Mutations in a minibinder designed against an MmcQ/YjbR family protein

The target is an MmcQ/YjbR family DNA-binding protein from Campylobacterota, or possibly one domain of it.

Target sequence: MNLEQLENILNSKKGSTKEYPFGDDVAVFKVINKMFALVLWRELPLKINLKCLPTDAKIYREIYKCVKPGYHMNKKHWNTITIDDTIKDEIVIDMINESYHLVVCKLTKKEKNDLQHHI

Starting binder sequence: MKIKELLKQFKSFEEMKEYFLKVFEKKPPKDTRFYYAAFKNANEKEIKDFLENVDEEEFLKIVEQ

A model of the two together, with the target as the first chain:
Amino acid sequence: MNLEQLENILNSKKGSTKEYPFGDDVAVFKVINKMFALVLWRELPLKINLKCLPTDAKIYREIYKCVKPGYHMNKKHWNTITIDDTIKDEIVIDMINESYHLVVCKLTKKEKNDLQHHI
Amino acid sequence: MKIKELLKQFKSFEEMKEYFLKVFEKKPPKDTRFYYAAFKNANEKEIKDFLENVDEEEFLKIVEQ
């Protein structure tokens, strides 16, 4: 998976915006002003920080050698995935969808309603 | 100590921002570059979201060095 493919997937999430609040080196994808993905786009291979349930995060680190505790992020809730040839794109896409869902799940009722009616 | 407790000593977002920028400016860039960029470029809401998601132990260790 290359950067263009990765960004297309991230941008496809409803209400997703790509921003650079922490400088140019990290592309931050948000939904309703909450970050759900941080892309280290200057890295080769690409790296992405994704939110995860703590129990799933621990399991992924055991199964996938390219999955490490979140770089500079809360180690219980965030993983860093190196997008290399050791992980299938469909697994990365599943992890992206999970991160997005976890962030949306914690939004207020008003924010969830705003997201549902976003055009 | 928690980030939440550390933040209580500041009277404003601008005071907090200036404090952390000075702290990170004095540290090796390899350890602080991400934090410095966050506080320099991000708005108050973005910094609050960042601080809710950062590695608290790592962040506080760097601040307290």
């Amino acid at each position: 998976m290359n950067l263009e493919q990765l960004e297309n997937i991230l941008n496809s999430k409803k209400g997703s915006t790509k921003e650079y609040p922490f400088g140019d080196d990290v592309a931050v994808f948000k939904v309703i002003n909450k970050m759900f993905a941080l892309v280290l786009w200057r890295e080769l291979p690409l790296k992405i920080n994704l939110k995860c349930l703590p129990t799933d995060a621990k399991i992924y680190r055991e199964i996938y050698k390219c999955v490490k505790p979140g770089y500079h992020m809360n180690k219980k809730h965030w993983n860093t995935i190196t997008i290399d040839d050791t992980i299938k794109d469909e697994i990365v896409i599943d992890m992206i969808n999970e991160s997005y869902h976890l962030v949306v799940c914690k939004l207020t009722k008003k924010e969830k309603n705003d997201l549902q009616h976003h055009i | 100590m928690k980030i939440k407790e550390l933040l209580k000593q500041f009277k404003s977002f601008e005071e907090m921002k200036e404090y952390f920028l000075k702290v990170f400016e004095k540290k090796p860039p390899k350890d602080t570059r991400f934090y410095y960029a966050a506080f320099k470029n991000a708005n108050e809401k973005e910094i609050k979201d960042f601080l809710e998601n950062v590695d608290e132990e790592e962040f506080l260790k760097i601040v307290e060095q």

All structures and effects described here are computed predictions, not experimental measurements.

Trial 1 introduces A37L and N53W into the starting binder, the first parent sequence, and predicted binding is weaker. In the parent, Ala37 of helix 3 rests on the target's Phe22, while Asn53 of helix 4 lies against the target's Met35 and Trp78 and hydrogen-bonds to Trp78 and the Asn74 backbone. Both replacements add bulk, but the variant cannot be placed reliably on the target, so neither can be singled out.

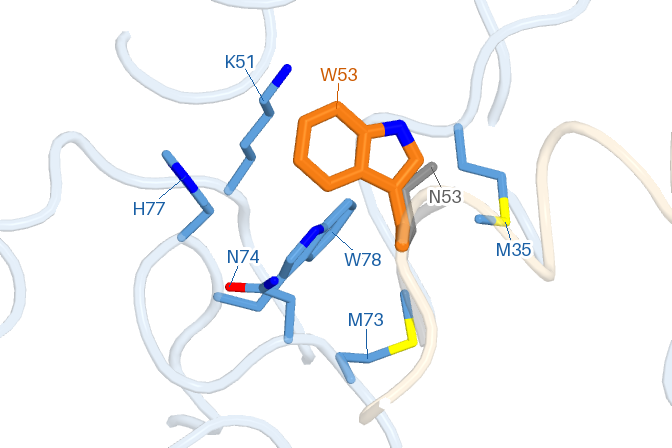
N53W near the target's Met35, Asn74 and Trp78, with the old side chain in gray, the new one in orange and target residues in blue. Dashes in these pictures mark polar contacts in a single prediction; only those that persist from model to model count as bonds in the text.

Trial 2 tests E58Q, which weakens predicted binding. Glu58, in helix 5, hydrogen-bonds to the target's His72, whereas glutamine only grazes His72 and Lys75. The two side chains are similar in size, so the negative charge probably helps to hold this contact.

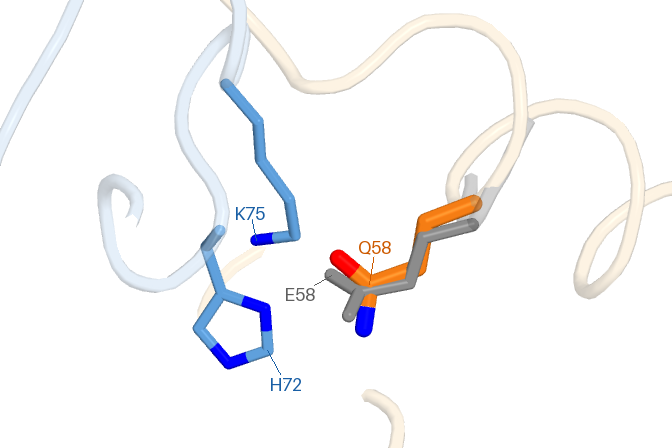
E58Q beside the target's His72 and Lys75.

In trial 3, K45E and N53W together give stronger predicted binding. Lys45, in helix 4, has no lasting contact, but Glu45 lies against the target's Asn33 and hydrogen-bonds to it. Trp53 gives up the hydrogen bond to the target's Trp78, keeps the backbone bond to Asn74, and spreads across Met35, Lys51, His77 and Trp78. A broad indole ring plausibly suits this patch of aromatic and long side chains, although the gain cannot be divided between the mutations. Both enter the parent sequence.

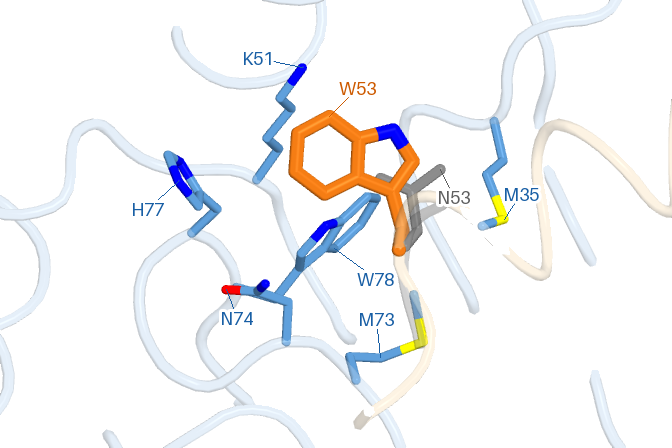
N53W among the target's Met35, Lys51, His77 and Trp78.

Trial 4 combines R33Q with E58D, and predicted binding is weaker. The salt bridge from the binder's Arg33, in helix 3, to the target's Asp25 becomes a neutral hydrogen bond. The shorter Asp58 pairs with the target's Lys75 and no longer bonds to His72. Either exchange could be responsible, though the second fits the idea that position 58 needs reach as well as charge.

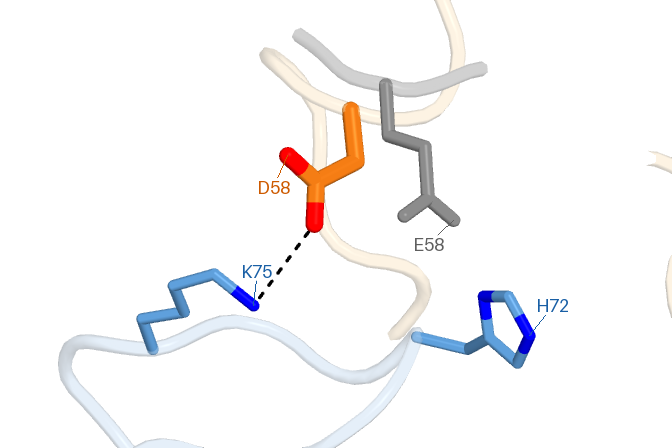
E58D with the target's His72 and Lys75.

With R33L, D49F and F50L in trial 5, predicted binding is much weaker. No dependable complex emerges. Leu33 cannot form the parent's salt bridge to the target's Asp25, and Leu50 replaces a helix 4 ring that lies on the target's Phe22. Phe49, in the same helix, lacks the carboxylate of Asp49, a residue that hydrogen-bonds to the backbone of the target's Met35. Any of these changes may contribute.

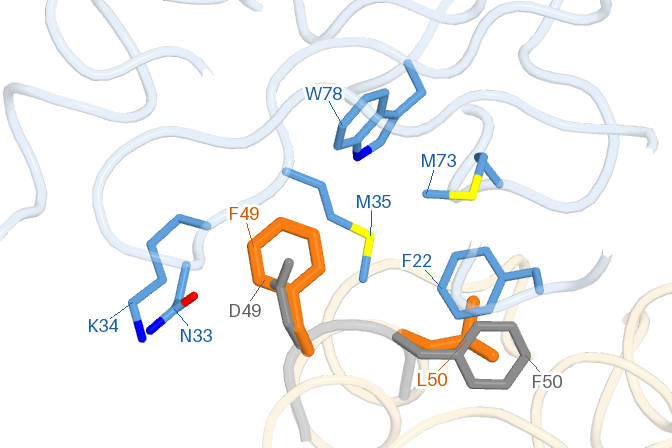
D49F and F50L near the target's Phe22, Lys34 and Met35.

Trial 6 pairs E46G with F50M and leaves predicted binding about the same. Glu46, in helix 4, forms a salt bridge with the target's Lys30 but also sits near the like charge of Glu19. Glycine removes both the attraction and the repulsion, which may roughly cancel. Met50 preserves the contact with the target's Phe22, suggesting that a flexible hydrophobic chain can stand in for the ring. The parent sequence is retained.

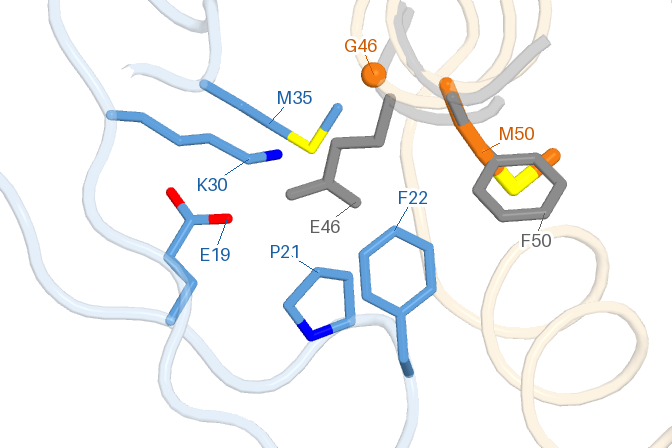
E46G and F50M with the target's Glu19, Pro21, Phe22 and Lys30.

Predicted binding becomes stronger in trial 7, which makes the single mutation A42M. Ala42, in the loop between helices 3 and 4, touches only the target's Pro21, while methionine covers both Pro21 and Phe22. The binder's Asn41 also gains a hydrogen bond to the Pro21 backbone, although Asp49 and Trp53 lose their packing against the target's Met35. Better burial of the two nonpolar rings is the likely benefit, and Met42 is carried forward.

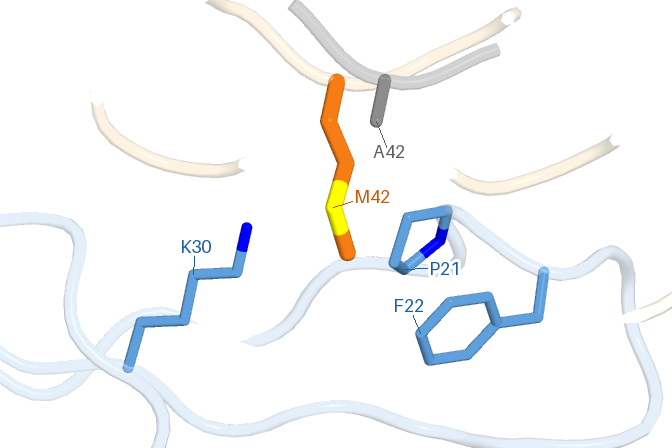
A42M next to the target's Pro21, Phe22 and Lys30.

Trial 8 brings in T32A and E46Q, and predicted binding is stronger. Position 32, in helix 3, makes no persistent contact as either residue. Gln46 forfeits the salt bridge to the target's Lys30 but still lies against Lys30 and Asn33, and it now hydrogen-bonds to Glu19 and Asn33. Replacing a repulsion with hydrogen bonds is the more evident explanation, although an indirect effect of Ala32 is not excluded. Both mutations join the parent sequence.

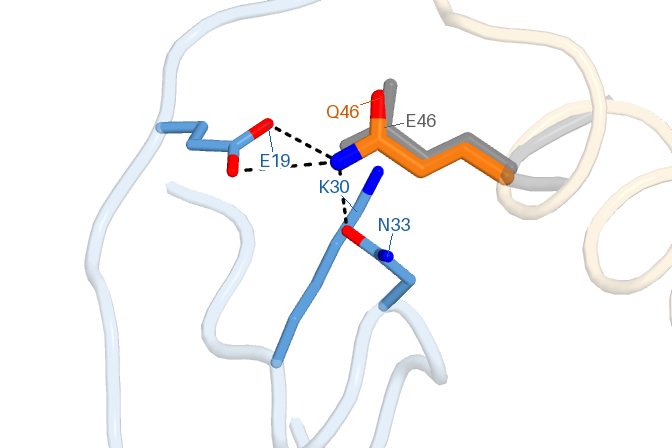
E46Q among the target's Glu19, Lys30 and Asn33.

The mutation in trial 9 is D55R, and it makes predicted binding much weaker. Asp55, in the loop after helix 4, forms a salt bridge with the target's Lys75. Arginine keeps the backbone bond to His72 and adds hydrogen bonds to the backbone of Gly70 and Met73, but it puts a positive charge beside Lys75. The lost attraction and new repulsion apparently outweigh the added bonds.

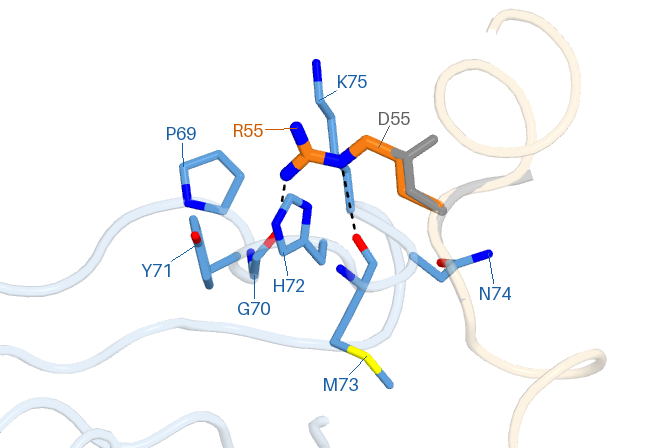
D55R with the target's Gly70, His72, Met73 and Lys75.

Trial 10 applies N43H and D49L, with much weaker predicted binding as the result. The position of the binder on the target becomes uncertain. In the parent, the loop residue Asn43 only brushes the target's Asn33, whereas Asp49 lies against Lys34 and bonds to the Met35 backbone. A leucine side chain cannot accept a hydrogen bond, which makes D49L the likelier cause, though it is not tested alone.

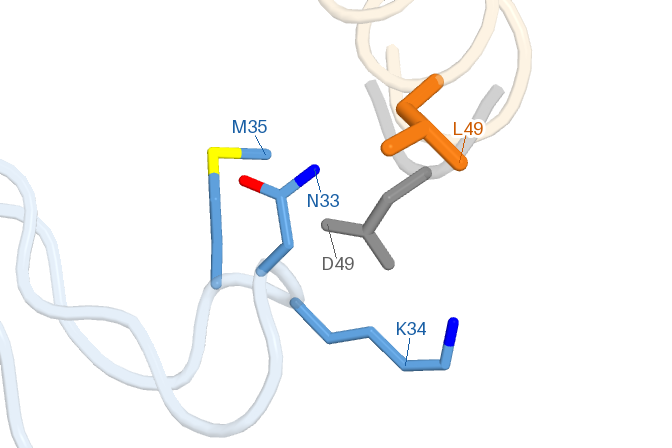
D49L near the target's Asn33, Lys34 and Met35.

In trial 11, P29S, F34Y and A37L strengthen predicted binding. Loop position 29 stays out of steady contact, and Leu37 rests on the target's Phe22 as alanine does. Tyr34, in helix 3, keeps its ring on Phe22, leaves His72 and hydrogen-bonds to the target's Asp25, a bond that phenylalanine has no hydroxyl to make. The binder's Arg33 loses its salt bridge to Asp25, while its Asp31 gains a hydrogen bond to His72. No single mutation can be credited, and all three pass into the parent sequence. Leu37 and Trp53 now coexist, so their result in trial 1 seems to depend on the surrounding sequence.

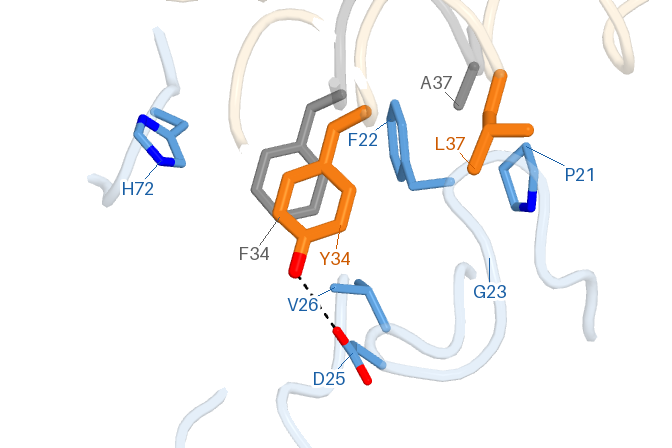
F34Y and A37L with the target's Phe22, Asp25 and His72.

Trial 12 makes D49V alone, and predicted binding is much weaker. The variant has no well-defined placement on the target. Valine, like the phenylalanine and leucine tried earlier, cannot reproduce the aspartate's hydrogen bond to the target's Met35 backbone or offer a negative charge near Lys34. This isolated mutation supports the inference that Asp49 is a polar anchor.

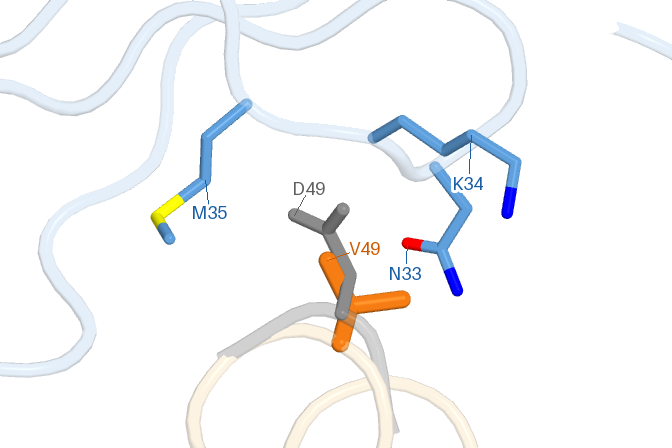
D49V beside the target's Asn33, Lys34 and Met35.

Y34F, E45D and E58M make up trial 13, for which predicted binding is weaker. Each removes a hydrogen bond to the target. Phe34 lies on Phe22 and His72 but cannot bond to Asp25, the shorter Asp45 hardly reaches Asn33, and Met58 touches His72 without bonding to it. Nonpolar contact does not appear to compensate, although the share of each mutation is unknown.

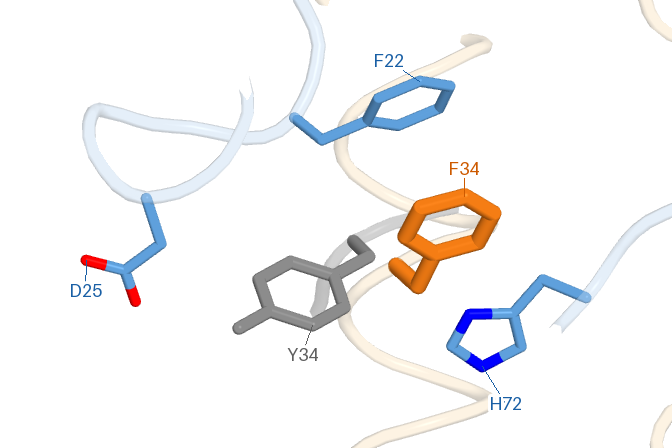
Y34F with the target's Phe22, Asp25 and His72.

Trial 14 tests M42W and gives much weaker predicted binding. Tryptophan keeps methionine's contacts with the target's Pro21 and Phe22, extends to Val28 and Lys30, and hydrogen-bonds to Glu19. Elsewhere, however, the binder's Glu45, Gln46 and Phe50 lose their packing on the target's Asn33, Lys30 and Phe22, respectively. The rigid ring may wedge helix 4 away from the surface, so the site appears to accept more bulk than alanine but less than tryptophan.

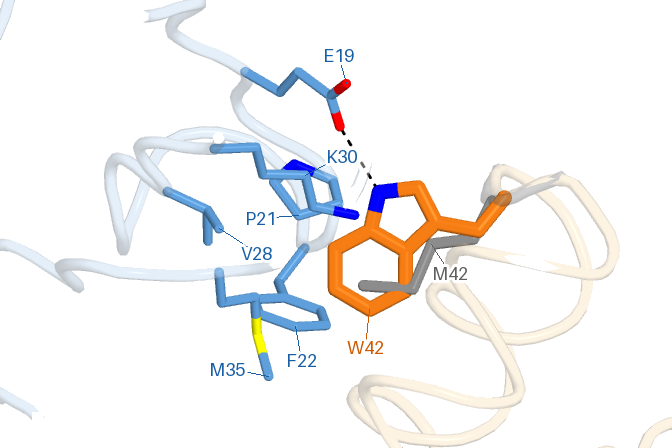
M42W among the target's Glu19, Pro21, Phe22, Val28 and Lys30.

Predicted binding is much weaker with A38M and D55M, the mutations of trial 15. The modelled complex is too uncertain to assign contacts. Ala38, in helix 3, sits against the target's Phe22, where a longer chain may not fit, and Met55 cannot form the salt bridge to the target's Lys75. The latter agrees with trial 9, but the two effects are not separated.

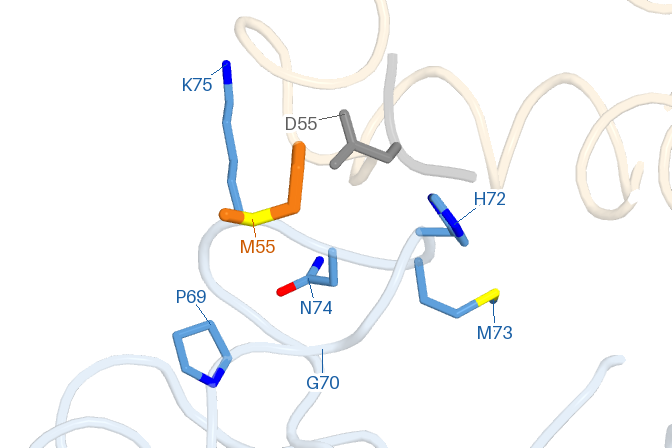
D55M near the target's His72, Met73 and Lys75.

Trial 16 examines Q46T, and predicted binding is essentially unchanged. Threonine trades glutamine's hydrogen bonds to the target's Glu19 and Asn33 for bonds to Lys30 and the Asn33 backbone. Around it, the binder's Asn43 gains a hydrogen bond, while Tyr34 and Glu45 lose theirs and Phe50 slips off the target's Phe22. The changes seem to balance, suggesting that more than one neutral polar side chain suits position 46. The parent sequence keeps glutamine.

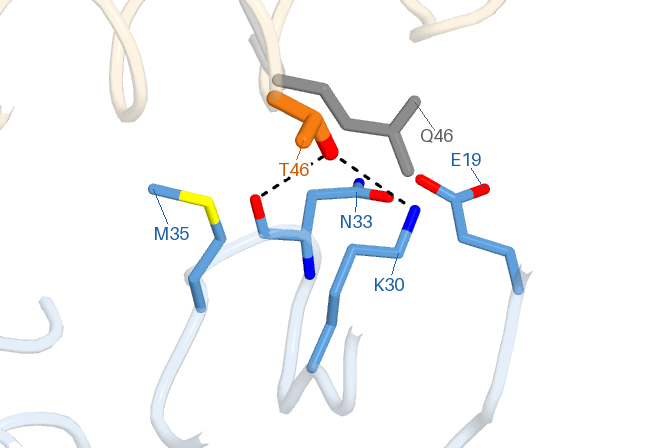
Q46T with the target's Glu19, Lys30 and Asn33.

Trial 17 combines A38V, E45H and V54H, and predicted binding falls to a much weaker level. No credible binding arrangement is found. Val38 adds a branched side chain against the target's Phe22, and His45 replaces the glutamate that bonds to its Asn33. His54 puts a ring at a loop position that only skims the target's His72, Met73 and Asn74. Crowding at position 38 would fit trial 15 as well, but neither trial isolates it.

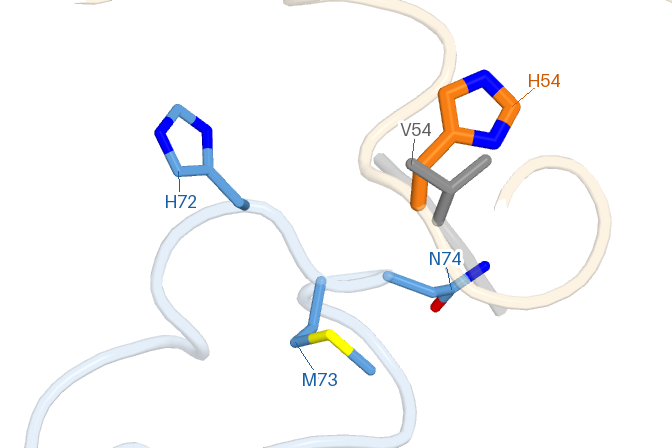
V54H beside the target's His72, Met73 and Asn74.

In trial 18, N41D, E45N and F50H yield much weaker predicted binding. The binder has no trustworthy orientation on the target. Asn41, at the end of helix 3, hydrogen-bonds to the backbone of the target's Pro21, and aspartate lacks the amide that could donate such a bond. Asn45 shortens the side chain that reaches the target's Asn33, and His50 brings a polar ring to a nonpolar contact with Phe22. Each is a plausible cost.

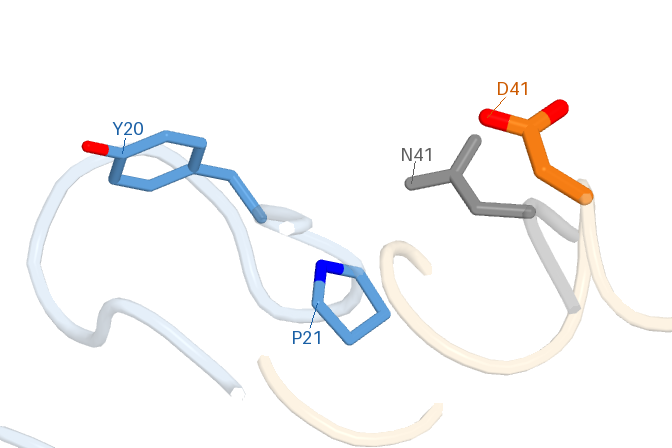
N41D near the target's Tyr20 and Pro21, with the variant laid onto the earlier design's pose.

Trial 19 introduces L37F and D49Q, and predicted binding is much weaker. The complex cannot be modelled with any certainty. Phe37 may be too large for the space that leucine occupies against the target's Phe22. Gln49 can still form hydrogen bonds, but it is longer than aspartate and uncharged. Polarity alone may therefore be insufficient beside the target's Lys34 and Met35, although L37F could equally explain the result.

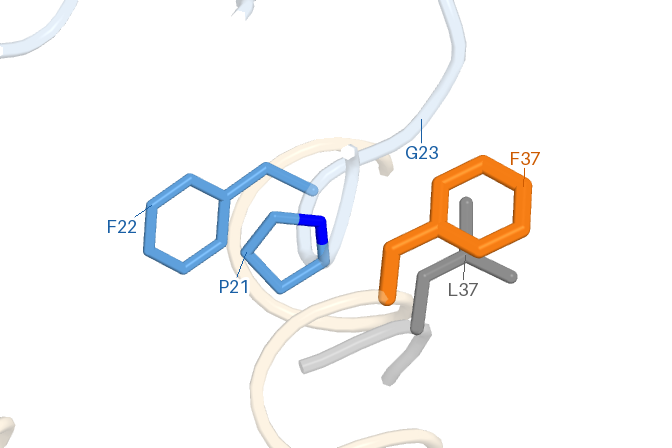
L37F next to the target's Pro21, Phe22 and Gly23.

The best design overall is the product of trial 11, which carries P29S, T32A, F34Y, A37L, A42M, K45E, E46Q and N53W. Its predicted binding is much stronger than that of the starting binder, and its interface is modelled with confidence.

Final binder sequence: MKIKELLKQFKSFEEMKEYFLKVFEKKPSKDARYYYLAFKNMNEEQIKDFLEWVDEEEFLKIVEQ

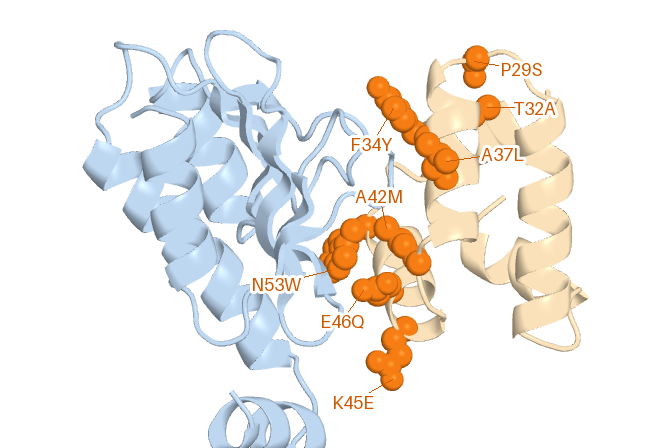
The final complex, with the target in pale blue, the binder in pale orange and side chains that differ from the start as orange spheres.

The predictions favor a binder that surrounds the target's Pro21 and Phe22 with closely fitted, mostly nonpolar side chains: Tyr34, Leu37, Ala38, Met42 and Phe50. Position 42 does best with a flexible chain of medium size, and methionine appears tolerable at 50. At 53, a large aromatic residue is favored against the target's Lys51, His77 and Trp78, although its benefit is seen only together with Glu45.

Around these contacts, the predictions favor Asp49 at the target's Met35 backbone, Asp55 beside Lys75 and Glu58 at His72, each supported by a single mutation. A neutral polar residue such as glutamine or threonine suits position 46, between the target's Glu19 and Lys30. The hydrogen bonds from the binder's Asp31, Tyr34, Asn41 and Glu45 to the target's His72, Asp25, Pro21 and Asn33, respectively, are less directly tested. The changes to avoid are a hydrophobic residue at 49, a positive charge at 55, tryptophan at 42, loss of the glutamate at 58 and, more tentatively, added bulk at 38 or a ring at 37.